# Substitutions in an antibody Fv against a Xanthomonas lytic transglycosylase domain protein

The target is a lytic transglycosylase domain-containing protein from Xanthomonas, possibly a single domain of it. Its site combines a helical face with neighbouring loops.

Target sequence: MLLEFMDLAQQCAPTVAPQTMAALVQVESGFNPYAVGVVDGRLARQPVNLEEAVATAQQLEAGGWNFSLGIAQVNRHNLPKYKLTYAQAFDACANLRVGRD

Starting Fv: VH: QVQLVQSGAEVKKPGSSVKVSCKASGGSLKYYAVSWVRQAPGQGLEWMGWIITLDGKTNYAQKFQGRVIITADESSNTAYMELNSLKSEDTAVYYCAKTPVVEIELPGGSMFLLIMIWGQGTMVTVSS VL: DIVLTQTPLSLPVSLGDQASISCRSSQSLLDSNGNYNLHWYLQKPGQSPKLLIYKASKRASGVPDRFSGSGSGTDFTLKISRVEAEDLGVYFCSQTSSKGLFTFGAGTKLELK

Folding the sequences together gives this model.
């Protein structure tokens, strides 16, 4: 798990030391690629797959909430800058790539 | 844009049944609930029940328990409400609504997300 | 069952008036998390209802700031600071329980004098 993450981090966010990225991801999501963090709140239940994660993000957006997505907890407002859909933002590599910035 | 489009108006005799459909376009019902609410002419709103589309779990208002059947077909993105043993007082506009299932825990409490998108309504008239 | 009693049932106004609508619950709507699960909807003539206020005091997206909600326990109020023509219609209070059960008040018709 952690060694596989280190390889992914090196591949997807090579400008950040993998140990630094692992420490960040541990704090942000506990290595959960489907994690959704609500600003000033907490989901009663976290999504368990991509389809549920996307539906959760869409419901939060429609309700006017601010939230962060995926393994590195990229804020929803950063997704347009990187031309990412919610589905793409939950991809661990894409998420890490955006999160290094 | 998400829209809920309901089946057309119906005229029914007492003792019969009606089945109203609610099809979503521009978005999926899969990880949502669909609620059904009716409104008798000149009167208020009355919640009938909901279905969670993914697993088929339902919750019915006590008044309608035993007479209402709410179903969903995920593959057609459509929910249905069937009301049996119709009476003249069942004459109403029947609405479906896409209902979020997400709950947010807050300092000091939690919050359910709200009914956000309503169908156009289906008039059901029960007369002899 | 929770009963929501709205007053008045009809509220004649002139444009520009302040309007106030009351909703009283048969039971406290305070949940274990300190929130009031009391919501307000507006149904304009010939239209489906639309959410106006949620959790007693929070405005839904796109709702003008002339609408405000307040209250606690069993007593809740919706206020419109300056009524506009587009505000005419029937206002419903609603509650949702932790078991997913919904209740609506009987409605208050906001209409021109």
């Amino acid at each position: 798990m952690l060694l596989e993450f280190m390889d992914l981090a090196q591949q997807c966010a090579p400008t950040v030391a993998p140990q630094t990225m692992a420490a960040l991801v541990q704090v942000e999501s506990g290595f959960n690629p489907y994690a959704v963090g609500v600003v000033d709140g907490r989901l009663a239940r976290q999504p368990v797959n991509l389809e549920e994660a996307v539906a959760t993000a869409q419901q939060l957006e429609a309700g006017g909430w601010n939230f962060s997505l995926g393994i590195a907890q990229v804020n929803r407002h950063n997704l347009p800058k990187y031309k990412l859909t919610y589905a793409q933002a939950f991809d661990a590599c894409a998420n890490l790539r955006v999160g290094r910035d | 844009q998400v829209q809920l489009v309901q089946s057309g108006a119906e005229v029914k005799k007492p003792g019969s049944s009606v089945k109203v459909s609610c099809k979503a376009s521009g978005g999926s019902l899969k990880y949502y609930a669909v609620s059904w609410v009716r409104q008798a002419p000149g009167q208020g709103l009355e919640w009938m029940g909901w279905i969670i589309t993914l697993d088929g779990k339902t919750n019915y208002a006590q008044k309608f328990q035993g007479r209402v059947i709410i179903t969903a077909d995920e593959s057609s993105n459509t929910a249905y409400m069937e009301l049996n043993s119709l009476k003249s007082e069942d004459t109403a506009v029947y609405y479906c609504a896409k209902t979020p299932v997400v709950e947010i825990e807050l300092p000091g409490g939690s919050m359910f997300l709200l009914i956000m998108i309503w169908g156009q309504g289906t008039m059901v008239t029960v007369s002899s | 069952d929770i009963v929501l009693t709205q007053t008045p049932l009809s509220l004649p106004v002139s444009l520009g008036d302040q309007a106030s609508i009351s909703c009283r619950s048969s039971q406290s709507l305070l949940d274990s998390n300190g929130n009031y699960n009391l919501h307000w909807y507006l149904q304009k003539p010939g239209q489906s209802p639309k959410l106006l206020i949620y959790k007693a005091s929070k405005r839904a997206s796109g709702v003008p700031d002339r609408f405000s909600g307040s209250g606690s326990g069993t007593d809740f109020t919706l206020k419109i600071s300056r009524v506009e023509a587009e505000d005419l219609g029937v206002y419903f209070c609603s509650q949702t329980s932790s078991k997913g059960l919904f209740t609506f008040g009987a409605g208050t018709k906001l209409e021109l004098k």

All structures and binding outcomes here are computed predictions, not measurements. Numbering is sequential along each chain, and binder residues are marked heavy or light.

Initially, heavy Tyr31 in CDR-H1 lies against target Glu51, Glu52 and Ala55, while CDR-H1 and CDR-H3 converge on target Gln59. Further along CDR-H3, heavy Glu103 and Glu105 form main-chain hydrogen bonds with target Ala44 and Arg42, respectively. Each mutant is built on, and compared with, the best design so far: the template.

## Heavy p.Pro100Ile/p.Val102Ile

With p.Pro100Ile/p.Val102Ile, the Fv is predicted to bind more tightly. In CDR-H3, heavy Ile100 keeps proline's contact with target Gln59 and adds Ala62. Heavy Ile102 rests on target Gln59 and Leu60, whereas valine met Thr56 and Gln59 and made a backbone hydrogen bond to the latter. Light Lys55 also reaches target Trp65. The larger aliphatic side chains may cover the helix better, though neither can be credited alone. This mutant becomes the template.

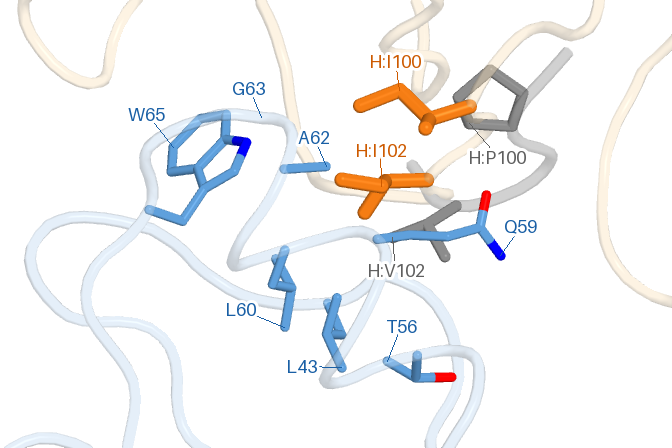
Heavy p.Pro100Ile/p.Val102Ile near target Gln59, Leu60 and Ala62, with old side chains gray, new ones orange and target residues blue. Only one of the repeated predictions is pictured each time, with dashes for its possible hydrogen bonds; only those that persist from model to model count as bonds in the text.

## Heavy p.Gly27Asn

Against the template, p.Gly27Asn is expected to leave binding about the same. Neither residue at this CDR-H1 position engages the target consistently, which probably explains the indifference. Glycine stays.

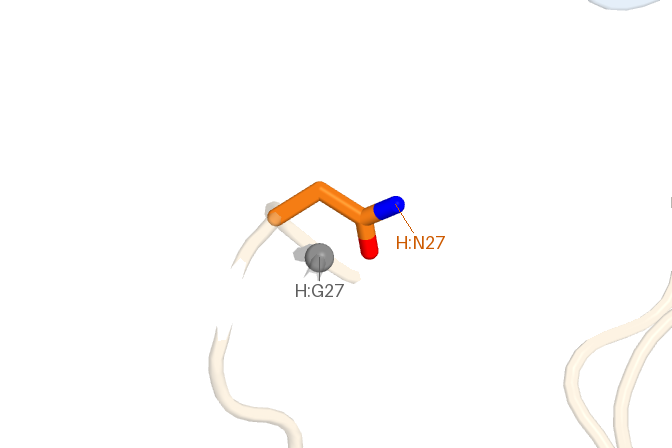
Heavy p.Gly27Asn, with no target residue close enough to draw.

## Heavy p.Leu106Asp

For p.Leu106Asp, the prediction is tighter binding. Heavy Leu106 in CDR-H3 touched target Trp65 at the start but has no persistent contact in the template. Aspartate has none either, and light Lys55 loses its packing against target Trp65, so the contacts do not explain the gain. The substitution is carried forward.

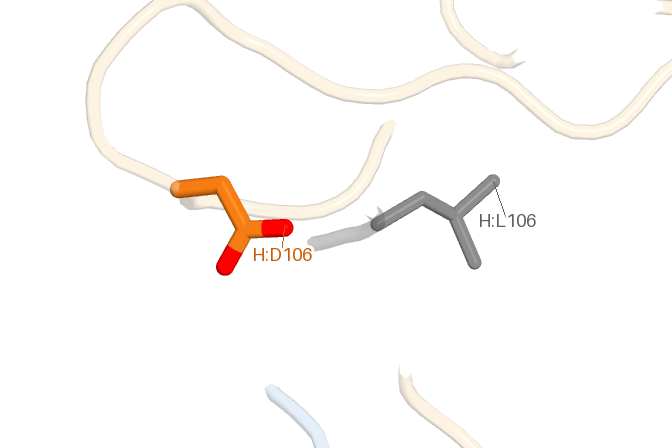
Heavy p.Leu106Asp, with the old binder superposed on the new pose and no target residue near enough to show.

## Light p.Tyr54Asn

The computed verdict on p.Tyr54Asn is a less stable complex. Light Tyr54, a framework residue, lies against target Gly63; asparagine only grazes Ala62, Gly63 and Gly64. Glycine leaves backbone exposed, which a broad ring plausibly covers better than a short amide. Although heavy Glu103 gains packing against target Ala44, the template stands.

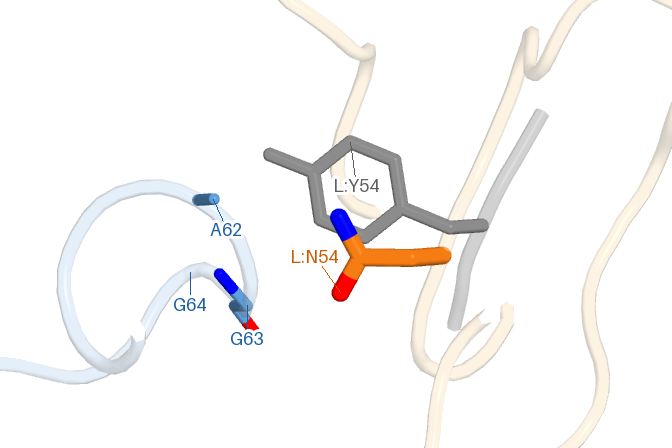
Light p.Tyr54Asn beside target Ala62, Gly63 and Gly64.

## Heavy p.Asp55Tyr/p.Glu103Pro

Mutant p.Asp55Tyr/p.Glu103Pro is modelled as lowering affinity. Heavy Tyr55 in CDR-H2 brushes target Arg45 and Glu52, where aspartate had no lasting contact. Heavy Pro103 keeps the main-chain bond to target Ala44 and adds packing against Leu43. Neighbouring CDR-H3 residues also gain contacts, but heavy Phe112 loses target Gly63. That loss may matter, although the substitutions' effects cannot be separated. Neither is kept.

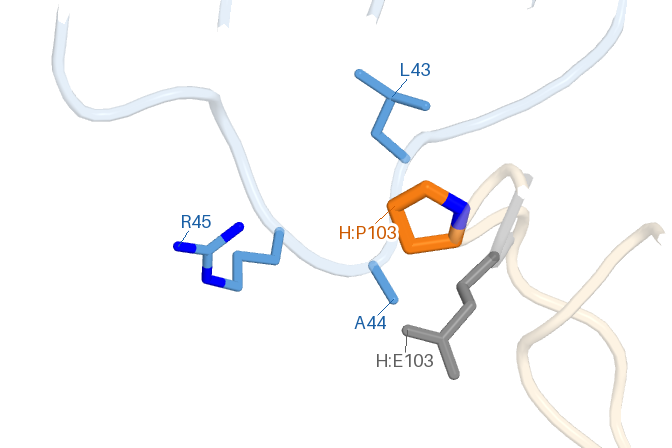
Heavy p.Glu103Pro alongside target Leu43, Ala44 and Arg45.

## Heavy p.Met116His

With p.Met116His, predicted binding is much looser. Both side chains at this CDR-H3 position only skim target Ala62, so the contacts offer no explanation. Perhaps flexible, nonpolar methionine supports the loop in a way histidine cannot. Methionine stays.

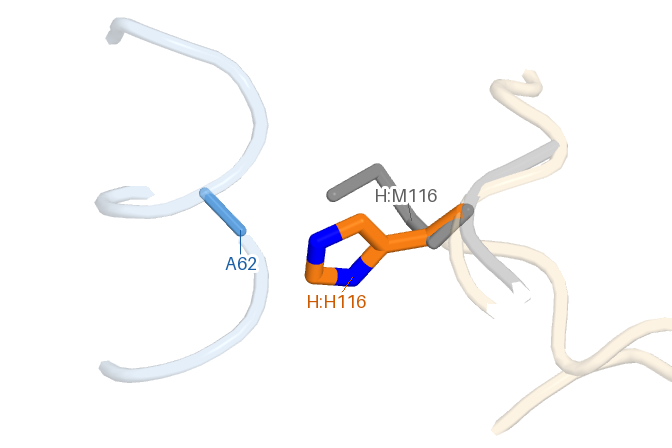
Heavy p.Met116His near target Ala62.

## Heavy p.Leu54Ile

Relative to the template, p.Leu54Ile is predicted to make an equivalent binder. The marginal contacts of heavy Leu54 in CDR-H2 with target Arg45 and Glu52 disappear, as does the hydrogen bond from heavy Tyr31 to target Glu51. These interactions therefore seem dispensable here. The template is unchanged.

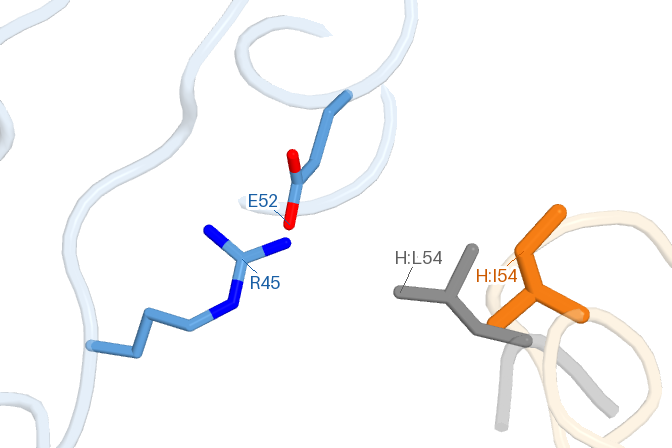
Heavy p.Leu54Ile with target Arg45 and Glu52.

## Heavy p.Tyr31Leu

For p.Tyr31Leu, expect far weaker binding. Heavy Tyr31 covers target Glu51, Glu52 and Ala55, hydrogen-bonds to Glu51 and makes a backbone hydrogen bond to Gln59. Leucine retains only the Glu52 packing. The salt bridge from heavy Glu105 to target Arg42 also goes. New contacts, including a salt bridge from heavy Lys30 to target Glu52, apparently cannot replace the ring's broad fit along the helix. Tyrosine stays.

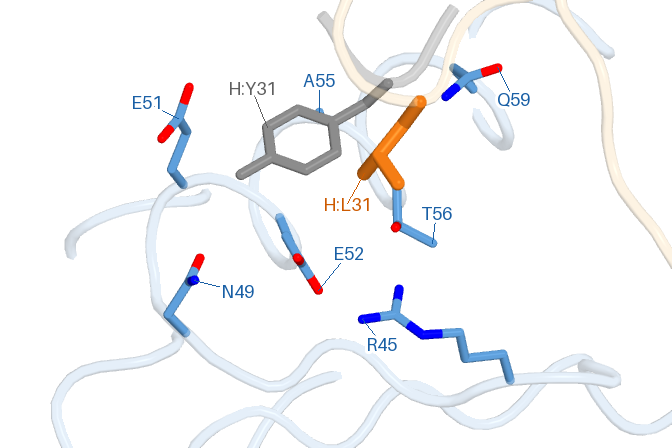
Heavy p.Tyr31Leu facing target Glu51, Glu52, Ala55 and Gln59.

## Heavy p.Phe112Trp

The calculation judges p.Phe112Trp destabilizing for binding. Either ring at this CDR-H3 position sits against target Gly63 and Trp65, leaving the decline unexplained by contacts. The bulkier indole may simply fit less comfortably. The template keeps phenylalanine.

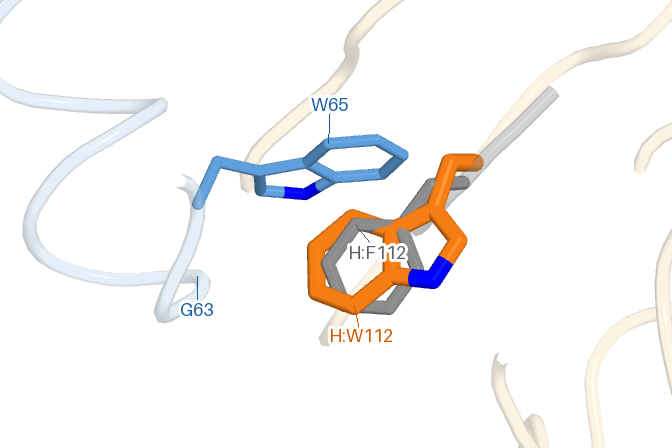
Heavy p.Phe112Trp beside target Gly63 and Trp65.

## Heavy p.Tyr31Pro/light p.Asn33His

The heavy p.Tyr31Pro/light p.Asn33His mutant is modelled as sharply lowering affinity. In the template, heavy Tyr31 lies along the target helix and light Asn33 in CDR-L1 meets target Trp65. The mutant cannot be placed reliably, so its contacts are unknown. Proline removes the aromatic ring and constrains the backbone, a plausible cause, but histidine may contribute. Both are dropped.

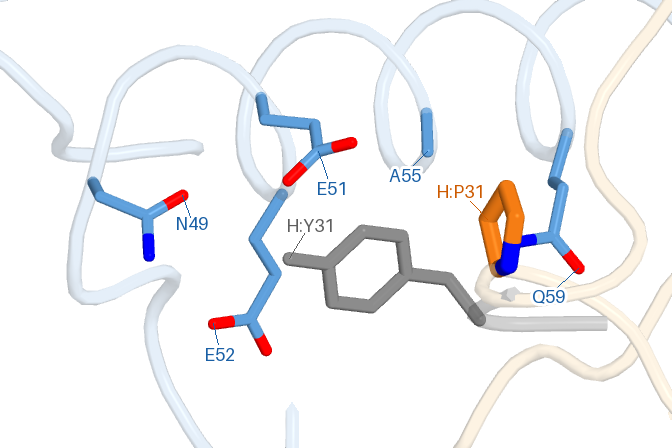
Heavy p.Tyr31Pro superposed on the template's pose, near target Glu51, Glu52 and Ala55.

## Light p.Asn33Lys

With p.Asn33Lys, the Fv is expected to bind much as the template does. Light residue 33 exchanges packing against target Trp65 for packing against Asp40, with no salt bridge seen despite the opposite charges. It looks like an even trade, and asparagine stays.

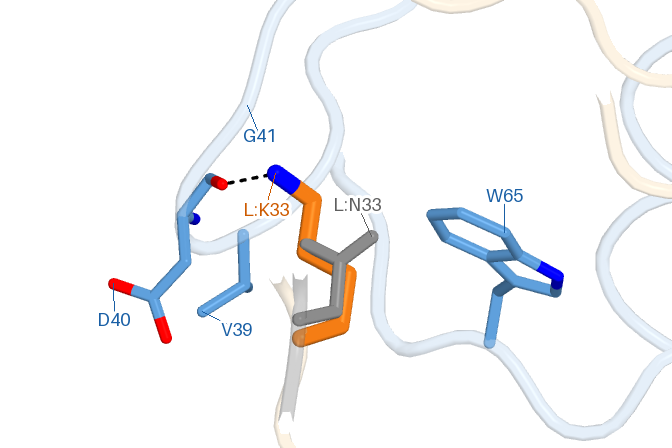
Light p.Asn33Lys with target Asp40 and Trp65.

## Heavy p.Phe112Tyr/p.Leu114Arg

Against the template, p.Phe112Tyr/p.Leu114Arg is predicted to make a far poorer binder. Heavy Tyr112 merely grazes target Trp65, where phenylalanine engaged Gly63 and Trp65, and heavy Arg114 loses leucine's faint contact with target Ala62. The Fv shifts, breaking the hydrogen bond from heavy Tyr31 to target Glu51 and separating heavy Ile100 from target Ala62 and light Tyr54 from target Gly63. Added polarity may disturb this nonpolar stretch of CDR-H3, though either substitution could be responsible. Neither is retained.

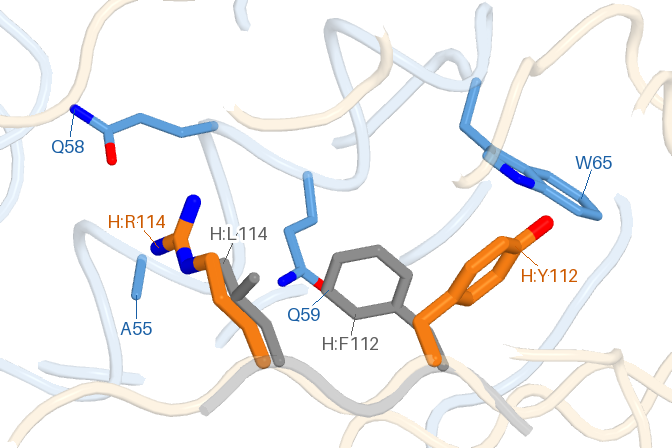
Heavy p.Phe112Tyr/p.Leu114Arg, with the old binder superposed on the new pose, near target Gln58, Gln59 and Trp65.

## Heavy p.Tyr31Asp/p.Tyr32Phe

For p.Tyr31Asp/p.Tyr32Phe, the prediction is much looser binding. Both template tyrosines contact the target helix, heavy Tyr32 at Gln59, but no trustworthy arrangement emerges for the mutant. Aspartate might be repelled by target Glu51 and Glu52; the effect of removing the neighbouring hydroxyl is not isolated. Both tyrosines stay.

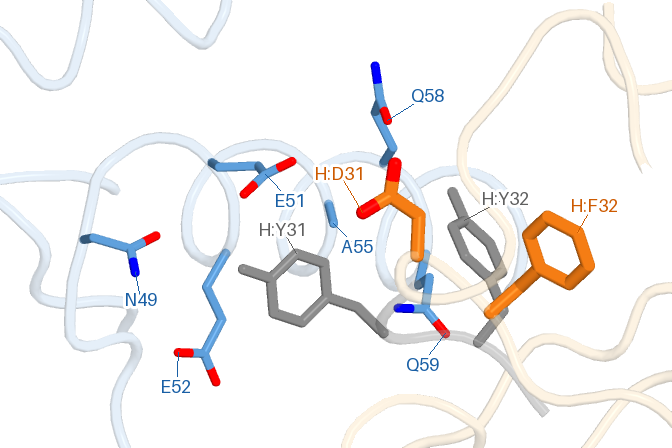
Heavy p.Tyr31Asp/p.Tyr32Phe overlaid on the template's pose, with target Glu51, Glu52 and Gln59.

## Heavy p.Tyr31Arg/p.Leu114Arg

The computed verdict on p.Tyr31Arg/p.Leu114Arg is a strongly destabilized complex. Its geometry is too uncertain to say what replaces the helix contacts of heavy Tyr31 or the glancing contact of heavy Leu114 with target Ala62. Arginine might seem suited to the target's glutamates, yet charge does not rescue this pair. Both positions were altered in other poor mutants, so neither takes sole blame. The template stands.

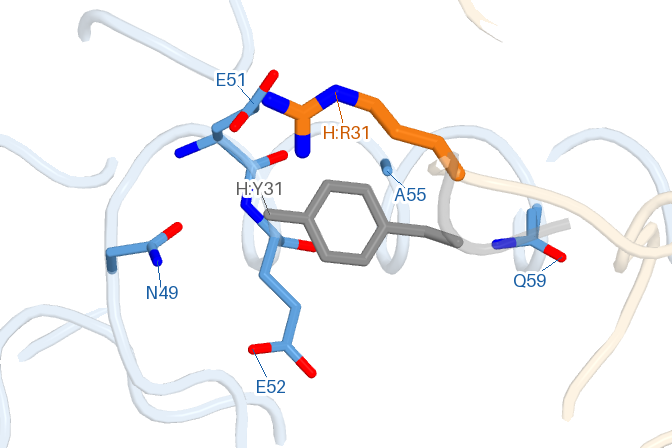
Heavy p.Tyr31Arg overlaid on the template's pose, near target Glu51, Glu52 and Ala55.

## Heavy p.Pro100Ile/p.Val102Ile/p.Leu106Asp

The best design overall carries these three substitutions and is predicted to bind better than the starting Fv, with a moderately confident interface.

Final Fv: VH: QVQLVQSGAEVKKPGSSVKVSCKASGGSLKYYAVSWVRQAPGQGLEWMGWIITLDGKTNYAQKFQGRVIITADESSNTAYMELNSLKSEDTAVYYCAKTIVIEIEDPGGSMFLLIMIWGQGTMVTVSS VL: DIVLTQTPLSLPVSLGDQASISCRSSQSLLDSNGNYNLHWYLQKPGQSPKLLIYKASKRASGVPDRFSGSGSGTDFTLKISRVEAEDLGVYFCSQTSSKGLFTFGAGTKLELK

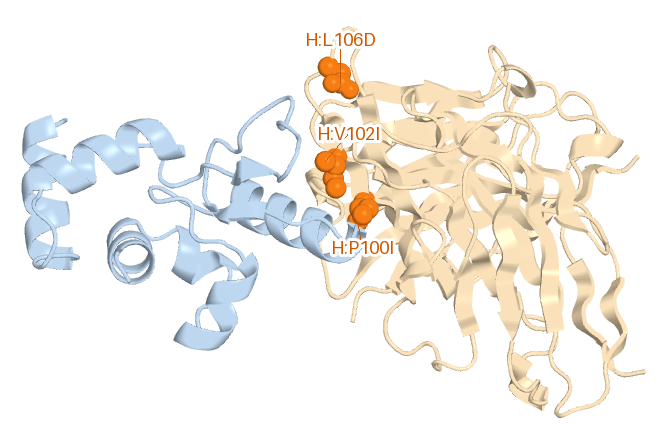
The whole final complex, target pale blue and binder pale orange, with the side chains of heavy p.Pro100Ile/p.Val102Ile/p.Leu106Asp as orange spheres.

## What this target wants

The predictions favor aromatic coverage at both ends of the target helix: heavy Tyr31 over target Glu51, Glu52 and Ala55, and heavy Phe112 with light Tyr54 at target Gly63. Between them, they favor paired isoleucines at heavy 100 and 102, against target Gln59, Leu60, Ala62 and Trp65. The best model also retains backbone hydrogen bonds from CDR-H3 to target Gln59, Ala44 and Arg42, with heavy Glu105 forming a salt bridge to that arginine. Aspartate at heavy 106 and methionine at heavy 116 are preferred for reasons the contacts do not reveal.

Heavy 27, heavy 54 and light 33 tolerate the single substitutions tried. The predictions argue against replacing heavy Tyr31, shrinking light Tyr54, enlarging heavy Phe112 or placing histidine at heavy 116. Arginine at heavy 114 is also suspect, though it appears only alongside other substitutions.